# Mutations in an antibody Fv designed against a DUF6922 domain-containing protein

Target, a bacterial DUF6922 domain-containing protein: MGNSEDKLKLNKQKVFRINWNFTEKVSIPGSFKDYLWEYKDFAPLEILIKRVLQYGNFEEIKEIFELYPDETFQIALKYPDIRRGVKFWIKKWKGSTI

Starting Fv, numbered sequentially along each chain: VH: EVQLVESGGGLVQPGGSLRLSCAASGFTLSDYWMHWVRQAPGKGLEWVASILSKISKIYYADSVKGRFTISADTSKNTAYLQMNSLRAEDTAVYYCARDLGKGFDIIFAYWGQGTLVTVSS VL: DIQMTQSPSSLSASVGDRVTITCRASQSIYIDLAWYQQKPGKAPKLLIYSADELESGVPSRFSGSRSGTDFTLTISSLQPEDFATYYCQQELNYPVTFGQGTKVEIK

This is the structural model for those sequences.
């Protein structure tokens, strides 16, 4: 891989082929509606969490983890295009919930 | 190739206005956080404002809130900084910058060469 | 707000020296720290992100490390092109904040 942009392009290709595990539709919290631009009031849980981990600030990432701790943990580890820092925070928080 | 080119700097009196432009090429501007960072002569870096135009999400430094407006025109692939009520302490080179990747990372991977704003009587 | 305290403010070094610059965050930011190099009259250039990840095209003599809230940029063998000002910047949250800079000068 030649540079950071090439790594990100490759990670997008990997994300395209990943199957969803959390297809149930849930209500989109108001603070996250802007991240789910193709949806109105409900979105599949998979994309809700993925979008918040990708586009959300630190407080928003903590919020989605608190709402869906097990699902957020699984999604954070599953997708290669989630930043290393975000994965680290999620692992740290997950280790403190049991 | 990612390129950012700032323009619109110049000399202005206190209380005046300027609009800076950041023309982007090599990427779709609306997909990335875009930032303005300034540097007063002989001083360090100071973040000014940020926008993700895809979702119209915006942040401002406290020092510029109410005076500066960040915006984007996706049809021109260009970000803007409208600066009103300018003060001597706003004198700086203004850089635009882009995040490393799509989404929230606050890692300024690409920078323009800057445009000088001088606020002086 | 997260404050970044950089030290030293300046240093003098010779080509071939090992140079160490430190940056301390006022609260935990984990690995969310970037380092930039800036030469006079030029824009800053990203060197390292996420504490220790080297940006593409940056020479391997540059490295970053973390211990708690203390972060270190190391240049293992200083080269003539490395005389510049270096800035740290936290990547965690808004408002975005930078260290005040470290000027590396020729001895």
């Amino acid at each position: 891989m030649g540079n950071s942009e090439d790594k990100l392009k490759l990670n997008k290709q990997k994300v395209f082929r990943i199957n969803w595990n959390f297809t149930e539709k849930v209500s989109i919290p108001g603070s996250f509606k802007d991240y789910l631009w193709e949806y109105k009031d409900f979105a599949p849980l998979e994309i809700l969490i993925k979008r918040v981990l990708q586009y959300g600030n630190f407080e928003e990432i903590k919020e989605i983890f608190e709402l869906y701790p097990d699902e957020t943990f699984q999604i954070a580890l599953k997708y290669p295009d989630i930043r290393r820092g975000v994965k680290f925070w999620i692992k740290k928080w997950k280790g403190s919930t049991i | 190739e990612v390129q950012l080119v700032e323009s619109g700097g110049g000399l202005v009196q206190p209380g005046g206005s300027l609009r800076l432009s950041c023309a982007a090429s090599g990427f779709t501007l609306s997909d990335y956080w875009m930032h303005w960072v300034r540097q007063a002569p002989g001083k360090g870096l100071e973040w000014v404002a940020s926008i993700l135009s895809k979702i119209s999400k915006i942040y401002y430094a406290d020092s510029v809130k109410g005076r500066f407006t960040i915006s984007a025109d996706t049809s021109k692939n260009t970000a803007y900084l409208q600066m009103n009520s300018l003060r001597a302490e706003d004198t700086a080179v203004y850089y635009c910058a882009r995040d490393l990747g799509k989404g929230f990372d606050i890692i300024f991977a690409y920078w323009g060469q800057g445009t000088l704003v001088t606020v002086s009587s | 707000d997260i404050q970044m305290t950089q030290s030293p403010s300046s240093l003098s070094a010779s080509v071939g020296d090992r140079v160490t610059i430190t940056c301390r965050a006022s609260q935990s930011i984990y690995i969310d720290l970037a380092w930039y190099q800036q030469k006079p009259g030029k824009a800053p250039k990203l060197l390292i992100y996420s504490a220790d990840e080297l940006e593409s095209g940056v020479p391997s003599r540059f490295s970053g490390s973390r211990s708690g809230t203390d972060f270190t940029l190391t240049i293992s063998s200083l080269q003539p092109e490395d005389f510049a000002t270096y800035y740290c910047q936290q990547e965690l949250n808004y408002p975005v904040t930078f260290g005040q800079g470290t000027k590396v000068e020729i001895k």

Every structure and effect reported here comes from computational prediction, not measurement.

## Heavy F104D + light D32Y

With heavy F104D + light D32Y, predicted binding became much worse. Heavy Phe104 in CDR-H3 had lain against target Tyr55, Gly56 and Asn57, while light Asp32 in CDR-L1 had formed a salt bridge with target Arg83 and a hydrogen bond to Trp89. The design had no reliable pose. Losing either the aromatic packing or the charge pair could have been responsible.

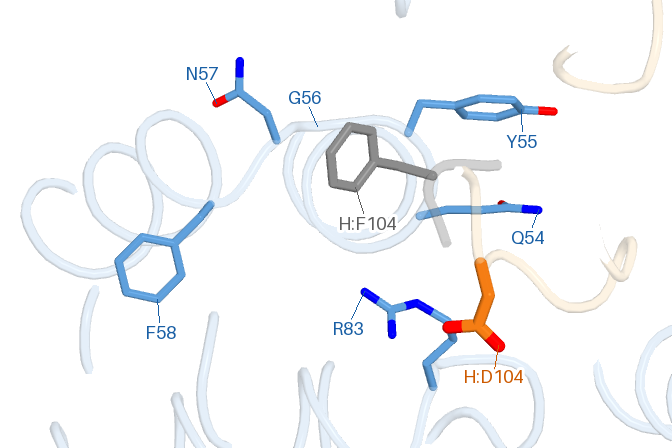
Heavy F104D overlaid on the parent pose near target Tyr55, Asn57 and Arg83, with the old side chain gray, the new one orange and target residues blue. Here and below, any dashes link polar atoms that lie close in one sampled model; the text goes by what most predictions agree on, which may be fewer bonds.

## Heavy K54S + light S28D

The pair heavy K54S + light S28D was predicted to underperform the parent sequence. Heavy Lys54 in CDR-H2 had rested on target Trp37, a contact the shorter serine did not keep. Light Asp28 only grazed target Trp89 and Lys92, probably too little to compensate. The salt bridge from light Asp32 to target Arg83 also disappeared.

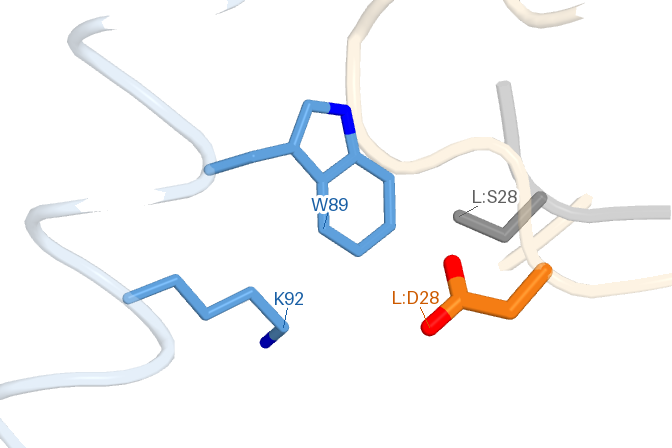
Light S28D with target Trp89 and Lys92.

## Light D52W + E53W

Light D52W + E53W made the Fv a far poorer binder in prediction. Both CDR-L2 acids had formed salt bridges with target Arg84, and Glu53 another with target Lys7. Two bulky, neutral indoles could not supply that charge complementarity, which may explain why no dependable complex emerged.

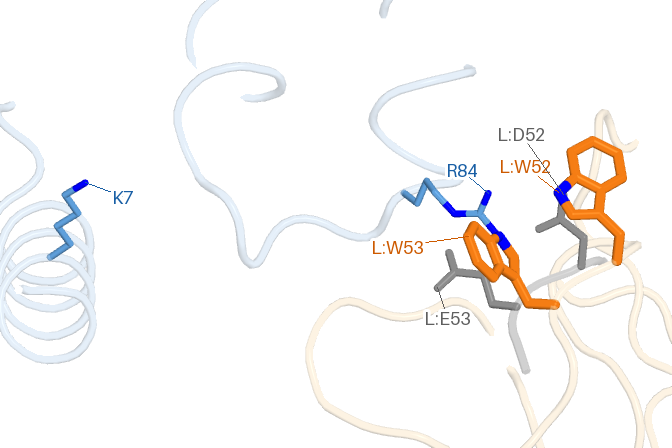
Light D52W + E53W with target Lys7 and Arg84.

## Heavy I55V + light E53D

For heavy I55V + light E53D, predicted binding fell sharply. Heavy Val55 kept target Tyr35 and Trp37 but exchanged Asp34 for Tyr55. Light Asp53 retained the bridge to target Arg84 and lost the one to Lys7. Heavy Phe104 also left target Tyr55 for Ile61 and Val86. These contacts did not clearly explain so large a loss from two conservative mutations.

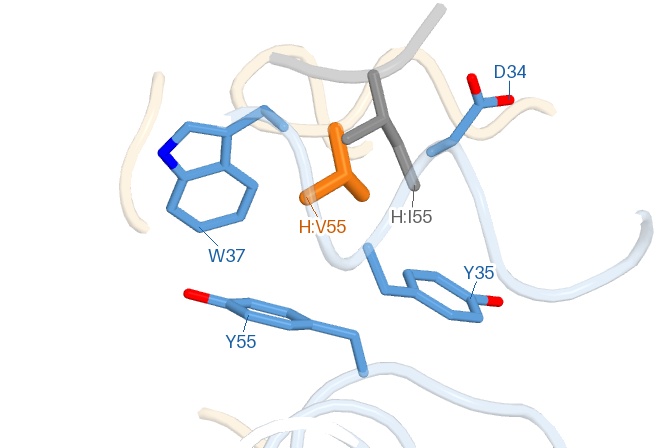
Heavy I55V with target Asp34, Tyr35, Trp37 and Tyr55.

## Heavy D105S + light Y30E

Heavy D105S + light Y30E outperformed the parent sequence in prediction. Light Glu30 preserved the tyrosine's packing on target Phe88, Trp89 and Lys92 and added a salt bridge to that lysine. Heavy Ser105 donated or accepted a hydrogen bond at target Arg83, where the aspartate had only packed, and light Glu91 gained a bridge to the same arginine. Either mutation may have helped, and both were carried forward.

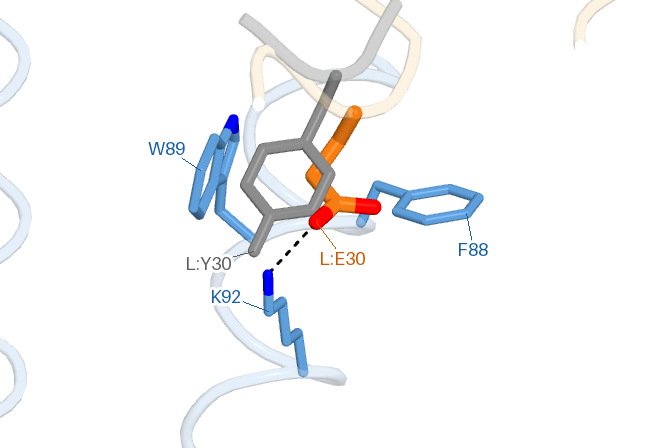
Light Y30E with target Phe88, Trp89 and Lys92.

## Heavy Y110N + light E30W

Heavy Y110N + light E30W greatly weakened predicted binding, leaving no trustworthy pose. Heavy Tyr110 had only brushed target Glu5. Light Glu30 had the larger interface role, so replacing its bridge to target Lys92 with a large neutral ring was a plausible cause, although the mutations were not separated.

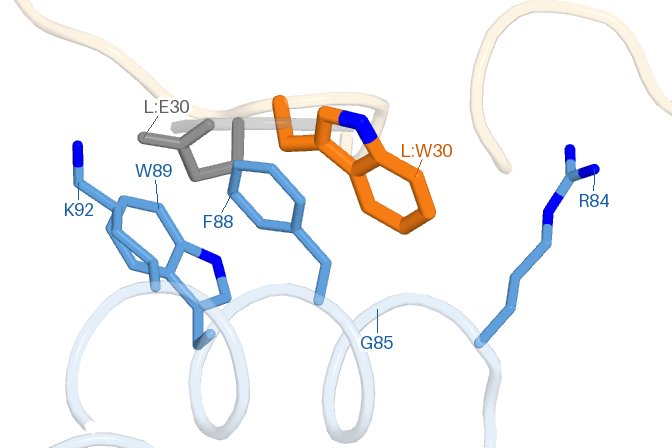
Light E30W with target Arg84, Gly85, Phe88, Trp89 and Lys92.

## Heavy I55V + light L92N

When heavy I55V + light L92N was introduced, predicted binding improved. Heavy Val55 this time held all of the isoleucine's partners, target Asp34, Tyr35 and Trp37. Light Asn92 in CDR-L3 stayed on target Phe58 but gave up Trp89. Heavy Phe104 gained packing on target Arg83, while heavy Lys57 lost its hydrogen bond to target Tyr35. The contacts offered no clear reason for the gain. This design became the parent sequence.

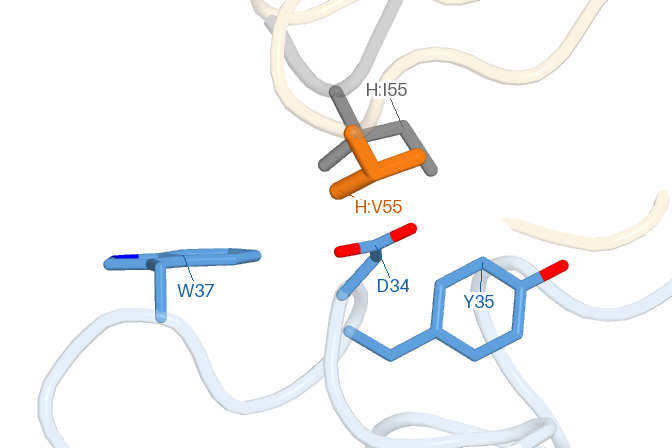
Heavy I55V with target Asp34, Tyr35 and Trp37.

## Heavy K54V + K57E

The set heavy K54V + K57E was predicted to fall far short of the parent sequence and had no reliable pose. Lys54 had packed on target Trp37, and Lys57 had lain on target Tyr35 while pairing with Glu60. The charge reversal probably set two carboxylates against each other, and valine may have been too short to reach the tryptophan.

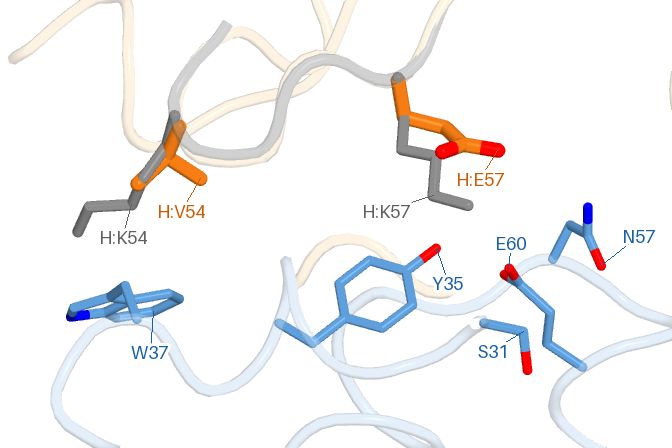
Heavy K54V + K57E overlaid on the parent pose near target Tyr35, Trp37 and Glu60.

## Light Y49F + E53V

Light Y49F + E53V made the Fv bind less well in prediction. Framework Tyr49 had marginally touched target Lys7, and phenylalanine made no persistent contact. Val53 only skimmed target Arg84, where glutamate had both packed and formed a salt bridge. The missing charge pair seemed the likelier cost.

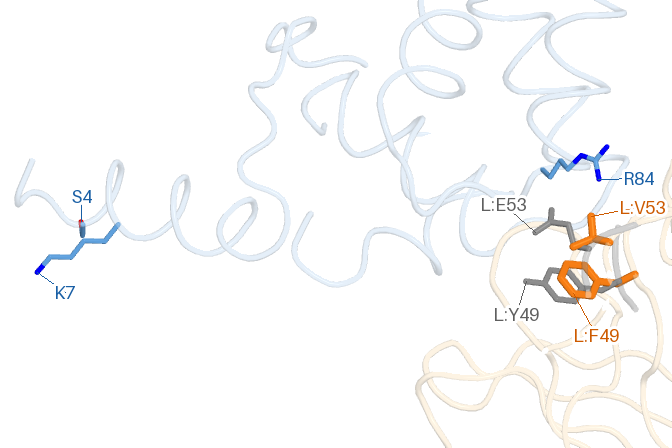
Light Y49F + E53V with target Ser4, Lys7 and Arg84.

## Light E30N + E91W

With light E30N + E91W, predicted binding dropped steeply. Glu30 had paired with target Lys92, and Glu91 in CDR-L3 with target Arg83. Neutralizing both removed two salt bridges, and the tryptophan may also have crowded the arginine. The complex could not be modelled with confidence.

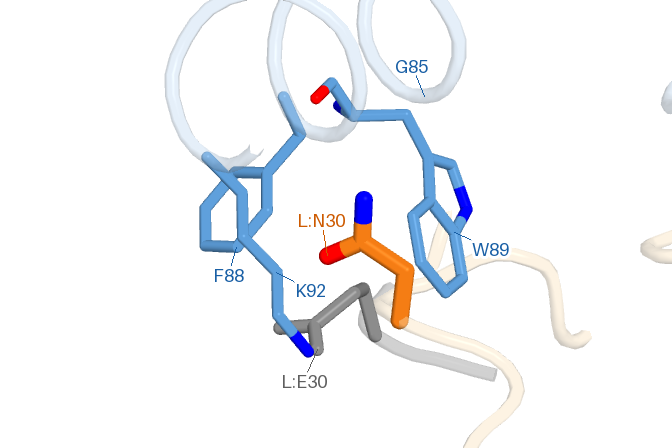
Light E30N overlaid on the parent pose near target Phe88, Trp89 and Lys92.

## Heavy K57R + light E53D

Heavy K57R + light E53D was predicted to surpass the parent sequence. Heavy Arg57 kept the packing on target Tyr35 and the bridge to Glu60, and added hydrogen bonds to Tyr35 and the backbone of Ser31. A guanidinium group can serve several acceptors at once, which may explain the gain. Light Asp53 packed less than glutamate but still bridged to target Arg84. Both mutations were retained, and each of the two shortenings tried earlier, heavy I55V and light E53D, had now appeared in an improved design.

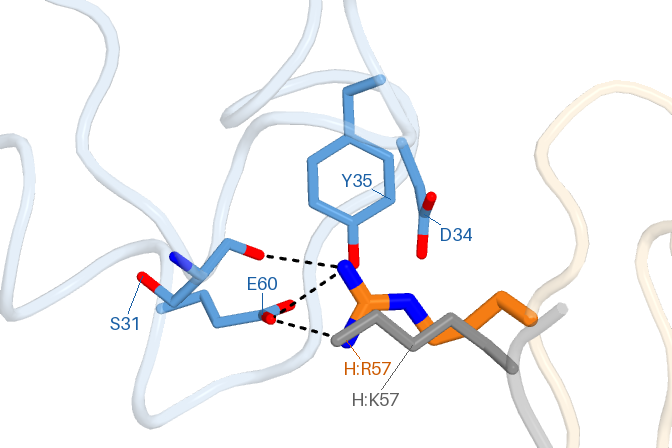
Heavy K57R with target Ser31, Asp34, Tyr35 and Glu60.

## Light S50W + Y94G

Light S50W + Y94G left the Fv with far weaker predicted binding and no dependable pose. Ser50 had made a backbone hydrogen bond with target Arg84, an approach perhaps too close for tryptophan. Glycine removed the ring that Tyr94 had laid on target Asn57 and may have loosened CDR-L3.

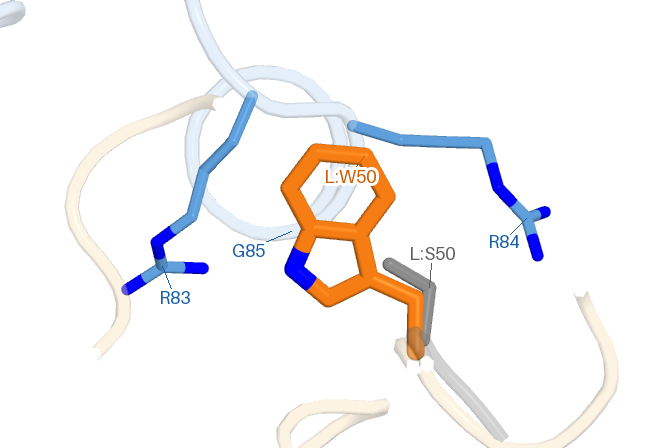
Light S50W overlaid on the parent pose near target Arg83, Arg84 and Gly85.

## Heavy L100Y + light E55L

For heavy L100Y + light E55L, predicted binding stayed about where it was. Heavy Leu100 had lightly touched target Ser4 and Leu8, and light Glu55 had hydrogen-bonded to target Ser4. Neither replacement kept a stable contact, suggesting that these interactions near the target's N terminus contributed little. The parent sequence was kept.

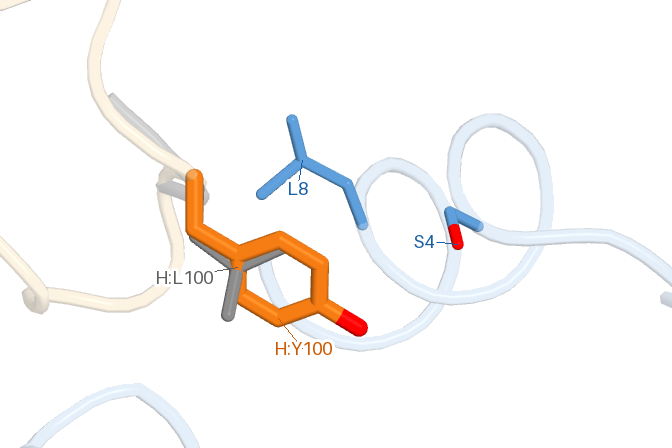
Heavy L100Y with target Ser4 and Leu8.

## Heavy F104D + light I31K

The pair heavy F104D + light I31K performed far below the parent sequence in prediction, with no credible pose. Heavy Phe104 had packed on target Arg83, and light Ile31 on target Arg84, Gly85 and Phe88. Both mutations put charge in place of a hydrophobic contact, and the lysine would have approached a like charge on target Arg84.

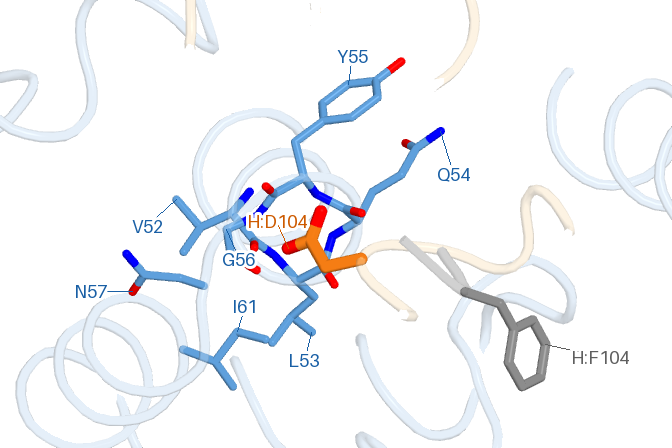
Heavy F104D overlaid on the parent pose near target Gln54, Tyr55, Gly56, Asn57 and Ile61.

## Heavy R57K + light A51D

Heavy R57K + light A51D reduced predicted binding. Heavy Lys57 kept the bridge to target Glu60 but lost the hydrogen bonds to Ser31 and Tyr35. Light position 51 made no lasting contact as either residue. The pose shifted, and heavy Phe104 moved from target Arg83 to Phe58, Ile61 and Val86. The result was consistent with a preference for arginine, though an indirect effect of light Asp51 remained possible.

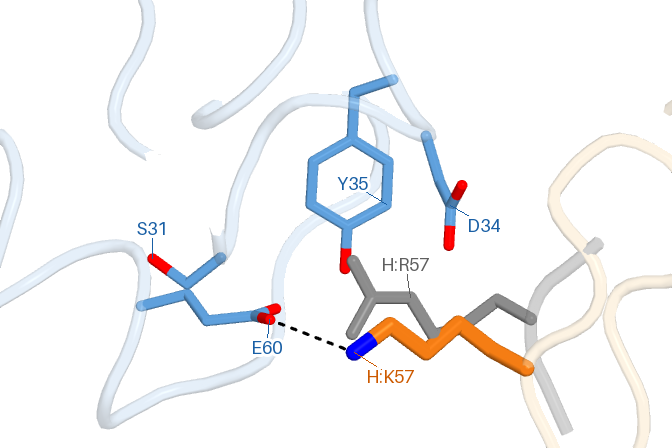
Heavy R57K with target Ser31, Asp34, Tyr35 and Glu60.

## Heavy L52F + Y59F

When it came to heavy L52F + Y59F, predicted binding got worse. In CDR-H2, Phe52 packed on target Tyr55 as leucine had. Phe59, lacking the hydroxyl, lost the hydrogen bond to target Asn57 and most of its contact there, a plausible source of the decline. Light Glu30 also lost its packing on target Phe88.

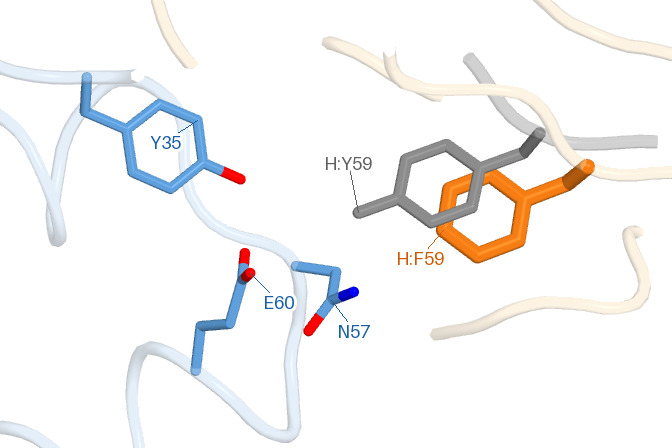
Heavy Y59F with target Tyr35, Asn57 and Glu60.

## Light I31S + D53W

Light I31S + D53W was predicted to underperform the parent sequence by a wide margin, and its pose was unresolved. Serine offered little of the nonpolar surface that Ile31 had placed on target Arg84, Gly85 and Phe88, and tryptophan could not replace the salt bridge from Asp53. Both changes probably undermined the hold on target Arg84.

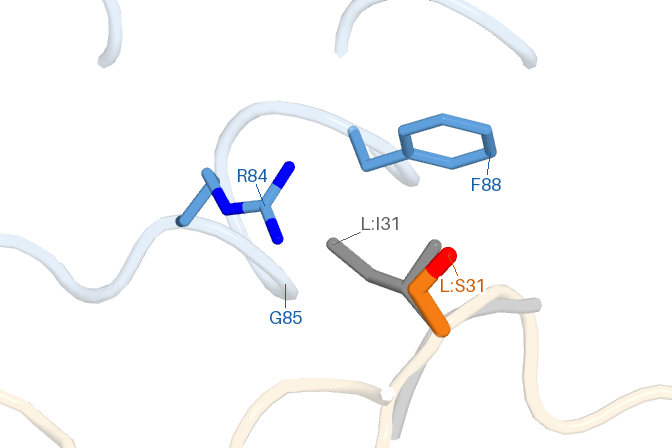
Light I31S overlaid on the parent pose near target Arg84, Gly85 and Phe88.

## Light S28Y + Y94R

Light S28Y + Y94R made the Fv a much weaker predicted binder. Tyr28, like serine, only grazed target Trp89 and Lys92. Arg94 kept little of the tyrosine's contact with target Asn57, and heavy Tyr59 stopped packing there too. This suggested that the two tyrosines supported each other, but did not fully explain the size of the loss.

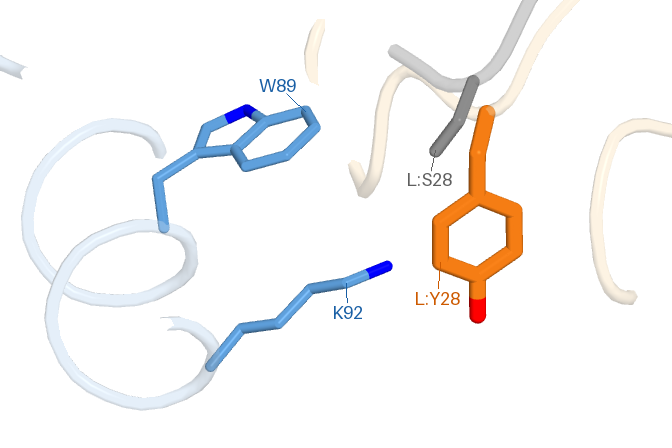
Light S28Y with target Trp89 and Lys92.

## Final design and target preferences

The best design carried heavy I55V + K57R + D105S and light Y30E + E53D + L92N. It had a confidently modelled interface and was predicted to bind far better than the starting Fv.

Final Fv: VH: EVQLVESGGGLVQPGGSLRLSCAASGFTLSDYWMHWVRQAPGKGLEWVASILSKVSRIYYADSVKGRFTISADTSKNTAYLQMNSLRAEDTAVYYCARDLGKGFSIIFAYWGQGTLVTVSS VL: DIQMTQSPSSLSASVGDRVTITCRASQSIEIDLAWYQQKPGKAPKLLIYSADDLESGVPSRFSGSRSGTDFTLTISSLQPEDFATYYCQQENNYPVTFGQGTKVEIK

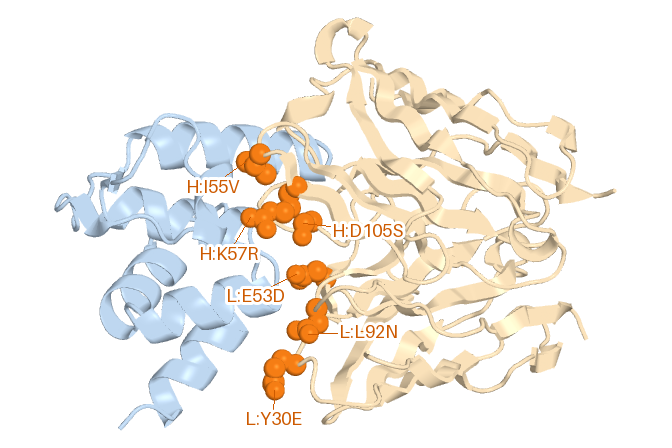
The final complex, with the target pale blue, the binder pale orange and side chains that differ from the start as orange spheres.

Because mutations were always paired, preferences at single positions remained inferences. The predictions favored an acidic light chain facing the target's basic residues: Glu30 for target Lys92, Asp32 and Glu91 near target Arg83, and Asp52 with an acid at position 53 for target Arg84. They also favored hydrophobic packing from light Ile31 and heavy Phe104, and a small residue at light 50.

In CDR-H2, the predictions favored arginine at heavy 57 for target Ser31, Tyr35 and Glu60, the long Lys54 side chain on target Trp37, and a branched aliphatic residue at heavy 55. Target Asn57 was best served by heavy Tyr59 and light Tyr94 together. Heavy 100 and light 55 appeared tolerant. The changes to avoid, by these predictions, were neutralizing or reversing paired charges, introducing tryptophan along the acidic light-chain face, making the hydrophobic contacts polar, and replacing the tyrosines at target Asn57.